Target, an excisionase family DNA binding protein from Actinomycetaceae: MSAPKSQAGPRTAFVTVDDFAKALSVSPSTVRNAINRGEVHTIRFARAVRIPISEFERLGYGIPAFLLSENGEAA

Starting design, a 71-residue minibinder: SESVSDRFARFLDATGSQHEVVREGRRLARRMEAEVRAALRRGPTPRAIADERDVQEMRAGLDSLDRLLRA

The two are predicted to dock like this:
């Protein structure tokens, strides 16, 4: 019971447009167009535009391994 | 980096919980606001003016996230 717990889950609360595009195998322009059409939700923190990690679930996608907390060496 | 926007982006990219982003982000934004106000007292440079706007927009984003989490 004293072993470290594995907390499988998203590495961060938000992802960048570039990481979201990479996760879905589309261009960042495709993601930006979807954001402009209101199809992908974002939150803006000044100049930082970020996509909540929960957006994957809302849109019916899985979260790829490179965005999960145990994905340090997968490349 | 010296801009408040760059500092906040690093915080976002290192924080794994949306609740923590709201709580710790507000603390960070308050510290940045104090720094910006001190800079504006010394002179309203273009950087200080932009940073002041950015801090206010960070707070707005944090308020928006907080509302989302409470819904």

The site centres on the target's F14 and its stretch from H41 to R50, where hydrophobic I43, F45 and A46 lie near positively charged R47 and R50. The binder meets it with three helices, and the backbone of its loop residue T15 hydrogen bonds to that of target A13.

All structures and effects described here come from computation and have not been verified by measurement. Each step mutates the template, meaning the best binder so far.

## Step 1: L62A

Does the L62A variant gain or lose affinity compared with the template?

Prediction: It loses affinity. L62, in binder helix 3, rests against target F45. With alanine, the model cannot place the binder reliably. The short side chain probably leaves the aromatic ring poorly covered.

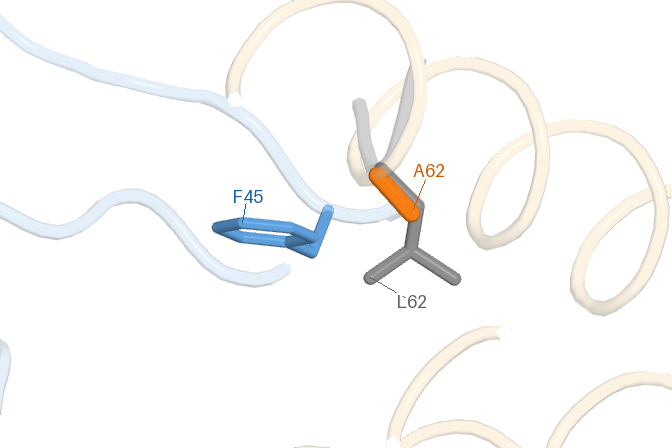
L62A beside target F45, with the old side chain gray, the new one orange and target residues blue. Dashes in these pictures mark polar contacts in a single prediction; the discussion ignores those that don't recur across predictions.

## Step 2: L65I

Is the L65I variant better, worse or the same at binding the target?

Prediction: Worse. Either residue at this helix 3 position packs against target F14 and I43. However, other binder contacts disappear: D54 with target R47, M58 with A46, and L62 with F45. Isoleucine branches closer to the backbone, which may shift how the helix sits.

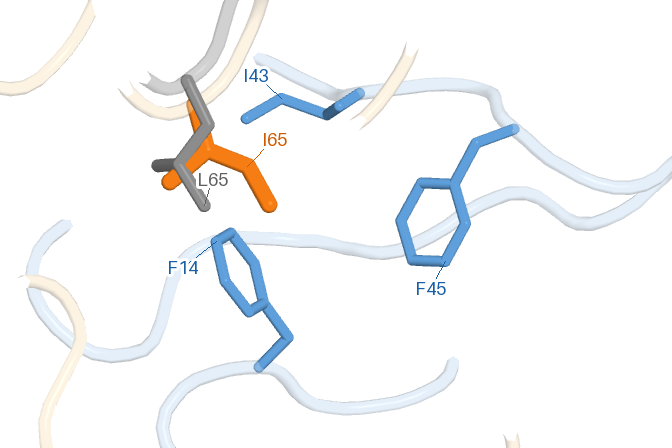
L65I with target F14, I43 and F45.

## Step 3: D13H

Say we engineer D13H into the binder. Gain, loss or no real change in binding?

Prediction: A large loss. D13, in helix 1, forms a salt bridge with target R50, whereas the histidine variant has no dependable placement. Histidine lacks the negative charge, suggesting that this pairing helps anchor the binder.

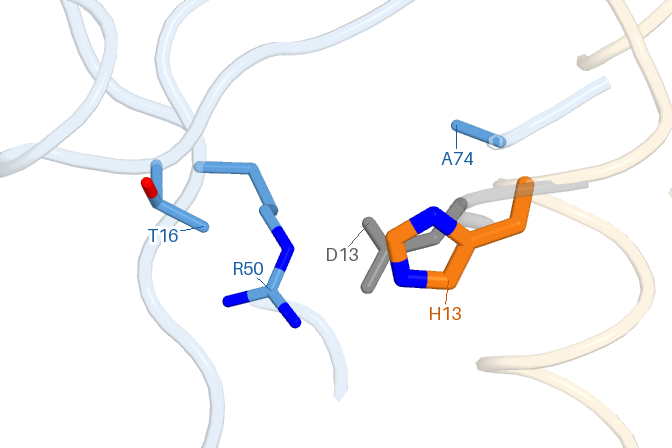
D13H with target T16, R50 and A74.

## Step 4: M58I

State whether M58I is favourable or unfavourable for binding.

Prediction: Favourable. In helix 3, methionine contacts target A46, while isoleucine reaches both A46 and F45. Its compact, branched side chain seems to fit this hydrophobic surface better. M58I joins the template.

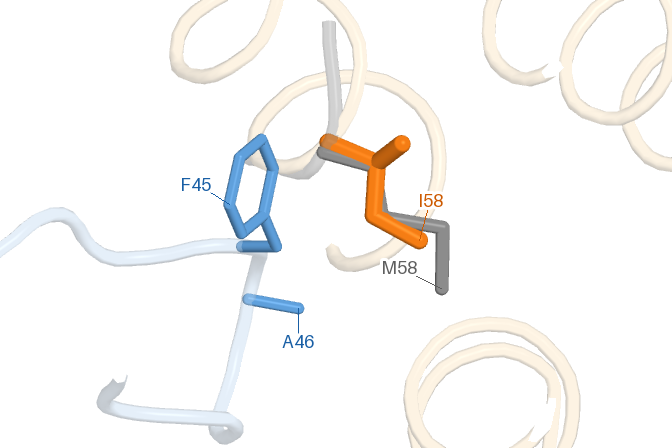
M58I with target F45 and A46.

## Step 5: F8N+Q18K

If F8N+Q18K goes into the binder, is the complex more or less stable?

Prediction: Much less stable. In the template, F8 of helix 1 lies against target F45, and Q18 of helix 2 only grazes the area around A13, F14 and P52. The variant finds no convincing position. Losing the aromatic packing is a plausible cause, but lysine near an arginine-bearing site could also contribute.

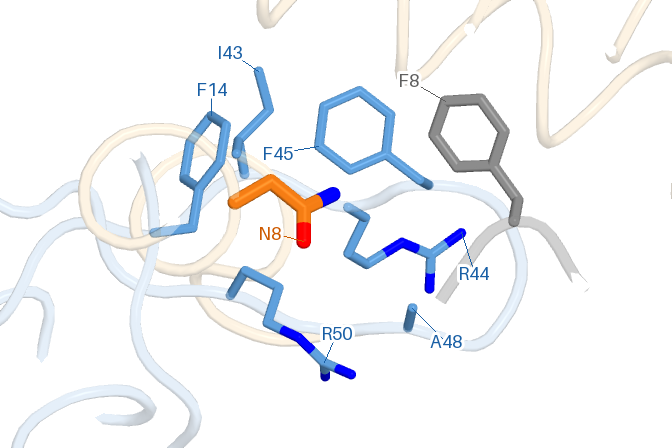
F8N, with the variant laid onto the template's pose, near target F14, I43, F45 and R50.

## Step 6: Q18P

True or false: Q18P strengthens binding to the target.

Prediction: False; binding gets weaker. Proline exchanges glutamine's glancing contacts for packing against target A13. It also restricts the backbone of helix 2, but the contacts themselves do not explain the decline.

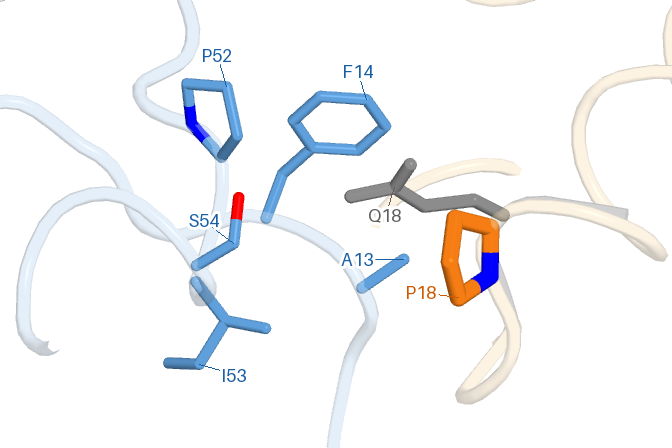
Q18P with target A13, F14, P52, I53 and S54.

## Step 7: S64E+L68E

Explain whether the S64E+L68E variant gains or loses affinity compared with the template.

Prediction: It gains affinity. Neither original helix 3 residue touches the target consistently. Now E64 lies against target I43, presumably through its carbon chain, and E68 hydrogen bonds to target H41. The interface extends along the helix, although neither mutation can be credited alone. Both join the template.

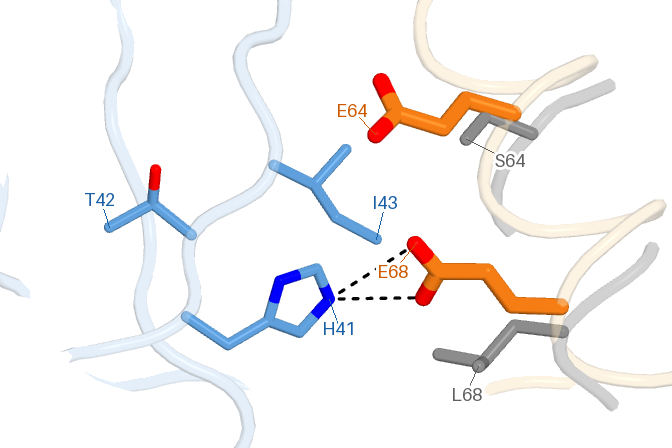
S64E+L68E with target H41, T42 and I43.

## Step 8: S5Y

Does the S5Y variant bind better than the template, worse or the same?

Prediction: About the same. S5, in helix 1, hydrogen bonds to the backbone of target R47. Tyrosine gives up that bond and leans on R47 and A48. Binder L12 gains contact with target R50, while I58 loses A46. These exchanges appear to cancel, and the template keeps S5.

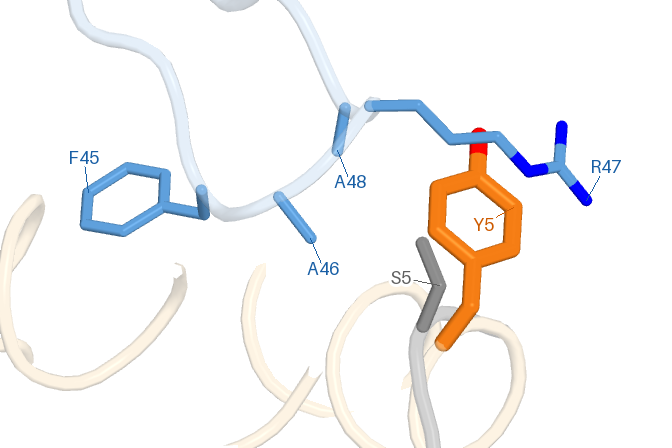
S5Y with target F45, A46, R47 and A48.

## Step 9: L65I+E68Y

Suppose we introduce L65I+E68Y. Gain, loss or no real change in binding?

Prediction: A large loss. In helix 3, I65 keeps target F14 and I43 and adds F45. Y68 abandons the hydrogen bond to target H41, instead packing against P52 and bonding to S54. Binder Q18 also settles against target A13.

The added contacts do not account for this result. L65I is already predicted to weaken an earlier template, and losing the H41 bond may compound that, but their shares are unknown.

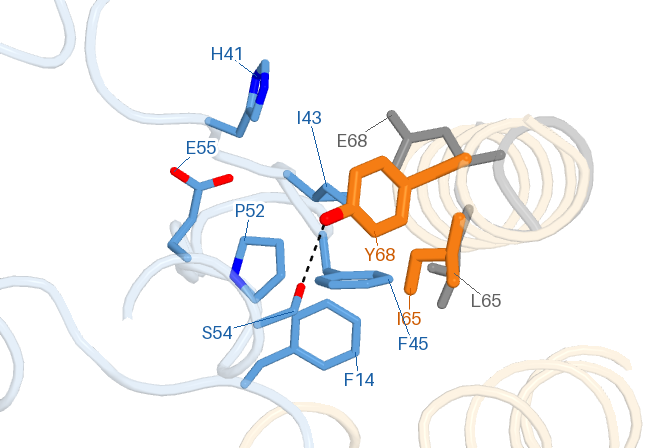
L65I+E68Y with target F14, H41, I43, F45, P52 and S54.

## Step 10: L12D

Is L12D favourable or unfavourable for binding?

Prediction: Strongly unfavourable. L12, in helix 1, packs against target F45, and with aspartate the binder's placement becomes uncertain. A carboxylate would have to shed water beside an aromatic ring, which is probably costly.

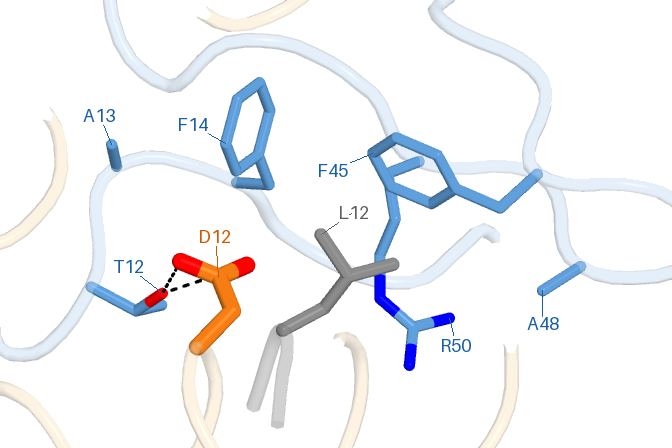
L12D with target A13, F14, F45 and R50.

## Step 11: L12N

With L12N in the binder, is the complex more or less stable?

Prediction: Less stable. Asparagine keeps leucine's contact with target F45 and also touches F14, but its polar amide is a poor partner for these rings. The milder penalty compared with aspartate suggests that polarity is unwelcome here, and negative charge more so.

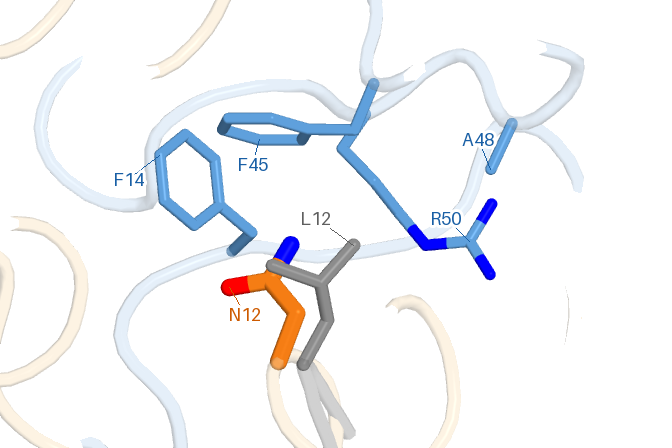
L12N with target F14, F45, A48 and R50.

## Step 12: S3D

True or false: S3D strengthens binding to the target.

Prediction: True, binding improves. S3, in the loop before helix 1, only brushes target R47. Aspartate forms a salt bridge with it, and binder D6 now does too. Surrounding the arginine with negative charge likely explains the gain. S3D joins the template.

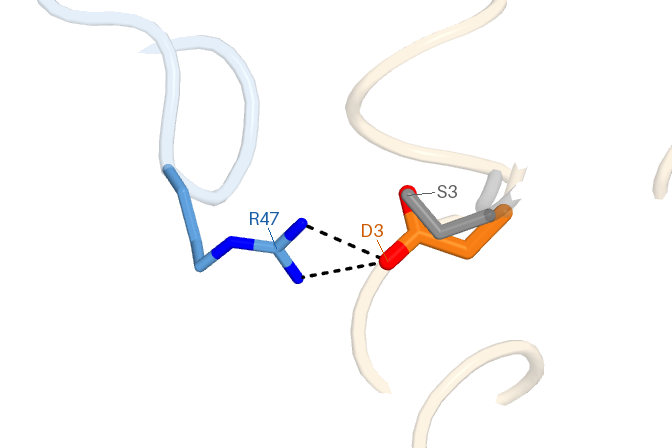
S3D with target R47.

## Step 13: Q18P

Does Q18P gain or lose affinity compared with the current template?

Prediction: Neither; affinity is roughly conserved. Q18 now rests against target F14, and proline trades this for A13. Because the same mutation fares worse in step 6, its effect seems to depend on the rest of the binder. The template keeps Q18.

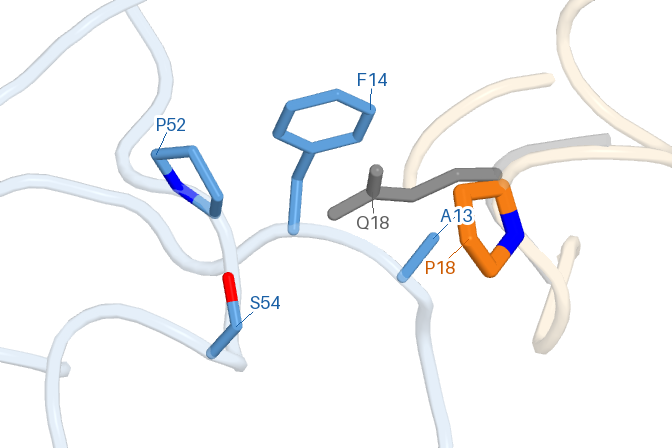
Q18P with target A13, F14, P52 and S54.

## Step 14: S5V+H19R

Is the S5V+H19R variant better, worse or the same at binding?

Prediction: About the same. Valine preserves serine's packing against target R47 but cannot make its hydrogen bond to the backbone. Position 19, in helix 2, has no lasting target contact with either side chain. Binder D54 loses its salt bridge to R47 and I58 loses A46, so these contacts seem dispensable here. The template is unchanged.

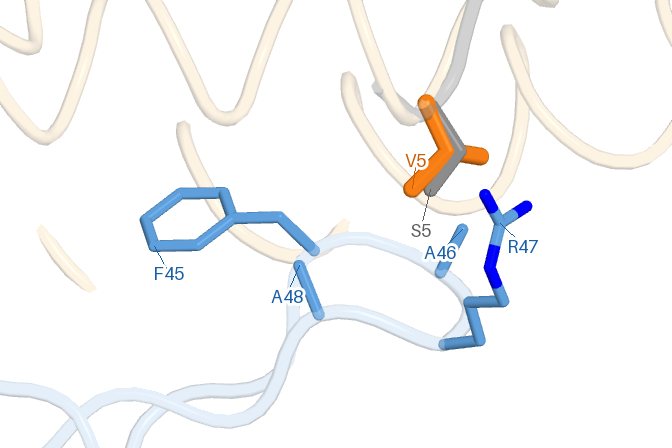
S5V with target F45, A46, R47 and A48.

## Step 15: F8Y

Say we make F8Y. Gain, loss or no real change in binding?

Prediction: Loss. Both rings pack against target F45 from helix 1, so the contacts offer no clear reason. Tyrosine's hydroxyl may be awkward to accommodate in these hydrophobic surroundings.

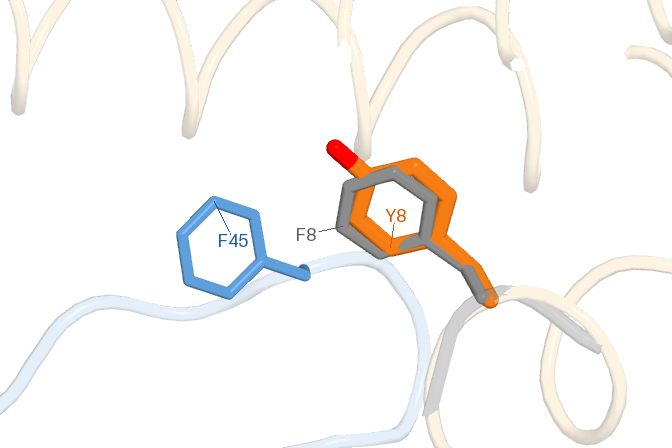
F8Y with target F45.

## Step 16: D54E+E57N

State whether D54E+E57N is favourable or unfavourable for binding.

Prediction: Neither; it looks neutral. Both helix 3 positions still touch target A46, but E54 lacks aspartate's salt bridge to R47, and binder I58 loses contact with F45. The template's D3 and D6 may already satisfy R47. Neither mutation is kept.

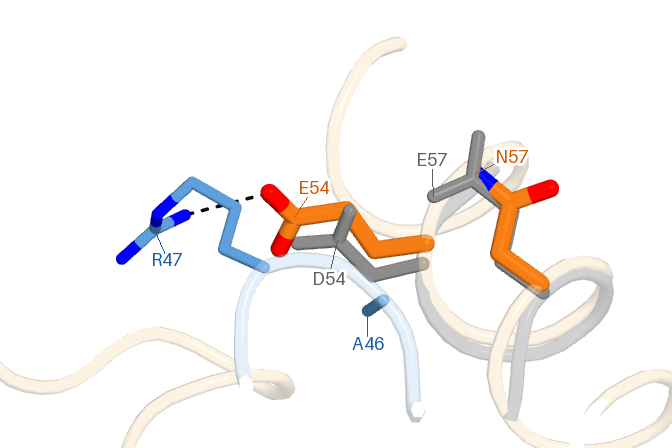
D54E+E57N with target A46 and R47.

## What the target wants

The best design carries S3D+M58I+S64E+L68E. It is predicted to bind far better than the starting design, and its interface is modelled with confidence.

Final sequence: SEDVSDRFARFLDATGSQHEVVREGRRLARRMEAEVRAALRRGPTPRAIADERDVQEIRAGLDELDRELRA

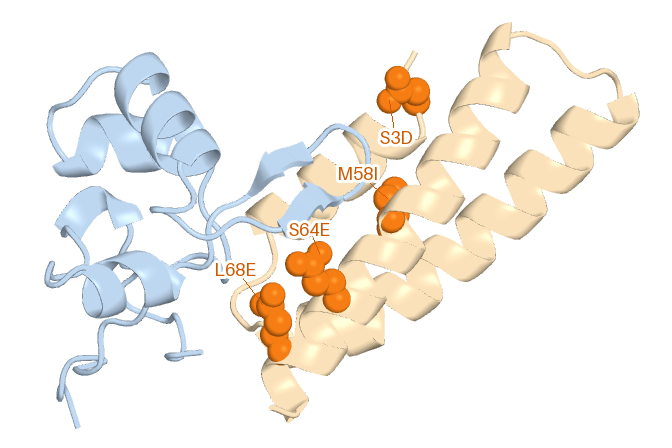
The final complex, with the target pale blue, the binder pale orange and side chains that differ from the start as orange spheres.

The predictions favour a hydrophobic centre over target F14, I43 and F45, supplied by binder F8, L12, I58, L62 and L65. Shape matters as well as hydrophobicity: isoleucine is preferred to methionine at 58, but leucine to isoleucine at 65.

Around that centre, they favour acidic binder residues: D13 for target R50, D3 with D6 for R47, and the E64 and E68 pair beside I43 and H41. Binder positions 5, 19, 54 and 57 tolerate the mutations tried, without a predicted gain.

They argue against polar side chains at binder position 12, a hydroxyl on the ring at 8, shrinking L62 and removing the charge at 13. Proline at 18 brings no predicted benefit, and the combinations F8N+Q18K and L65I+E68Y are best avoided.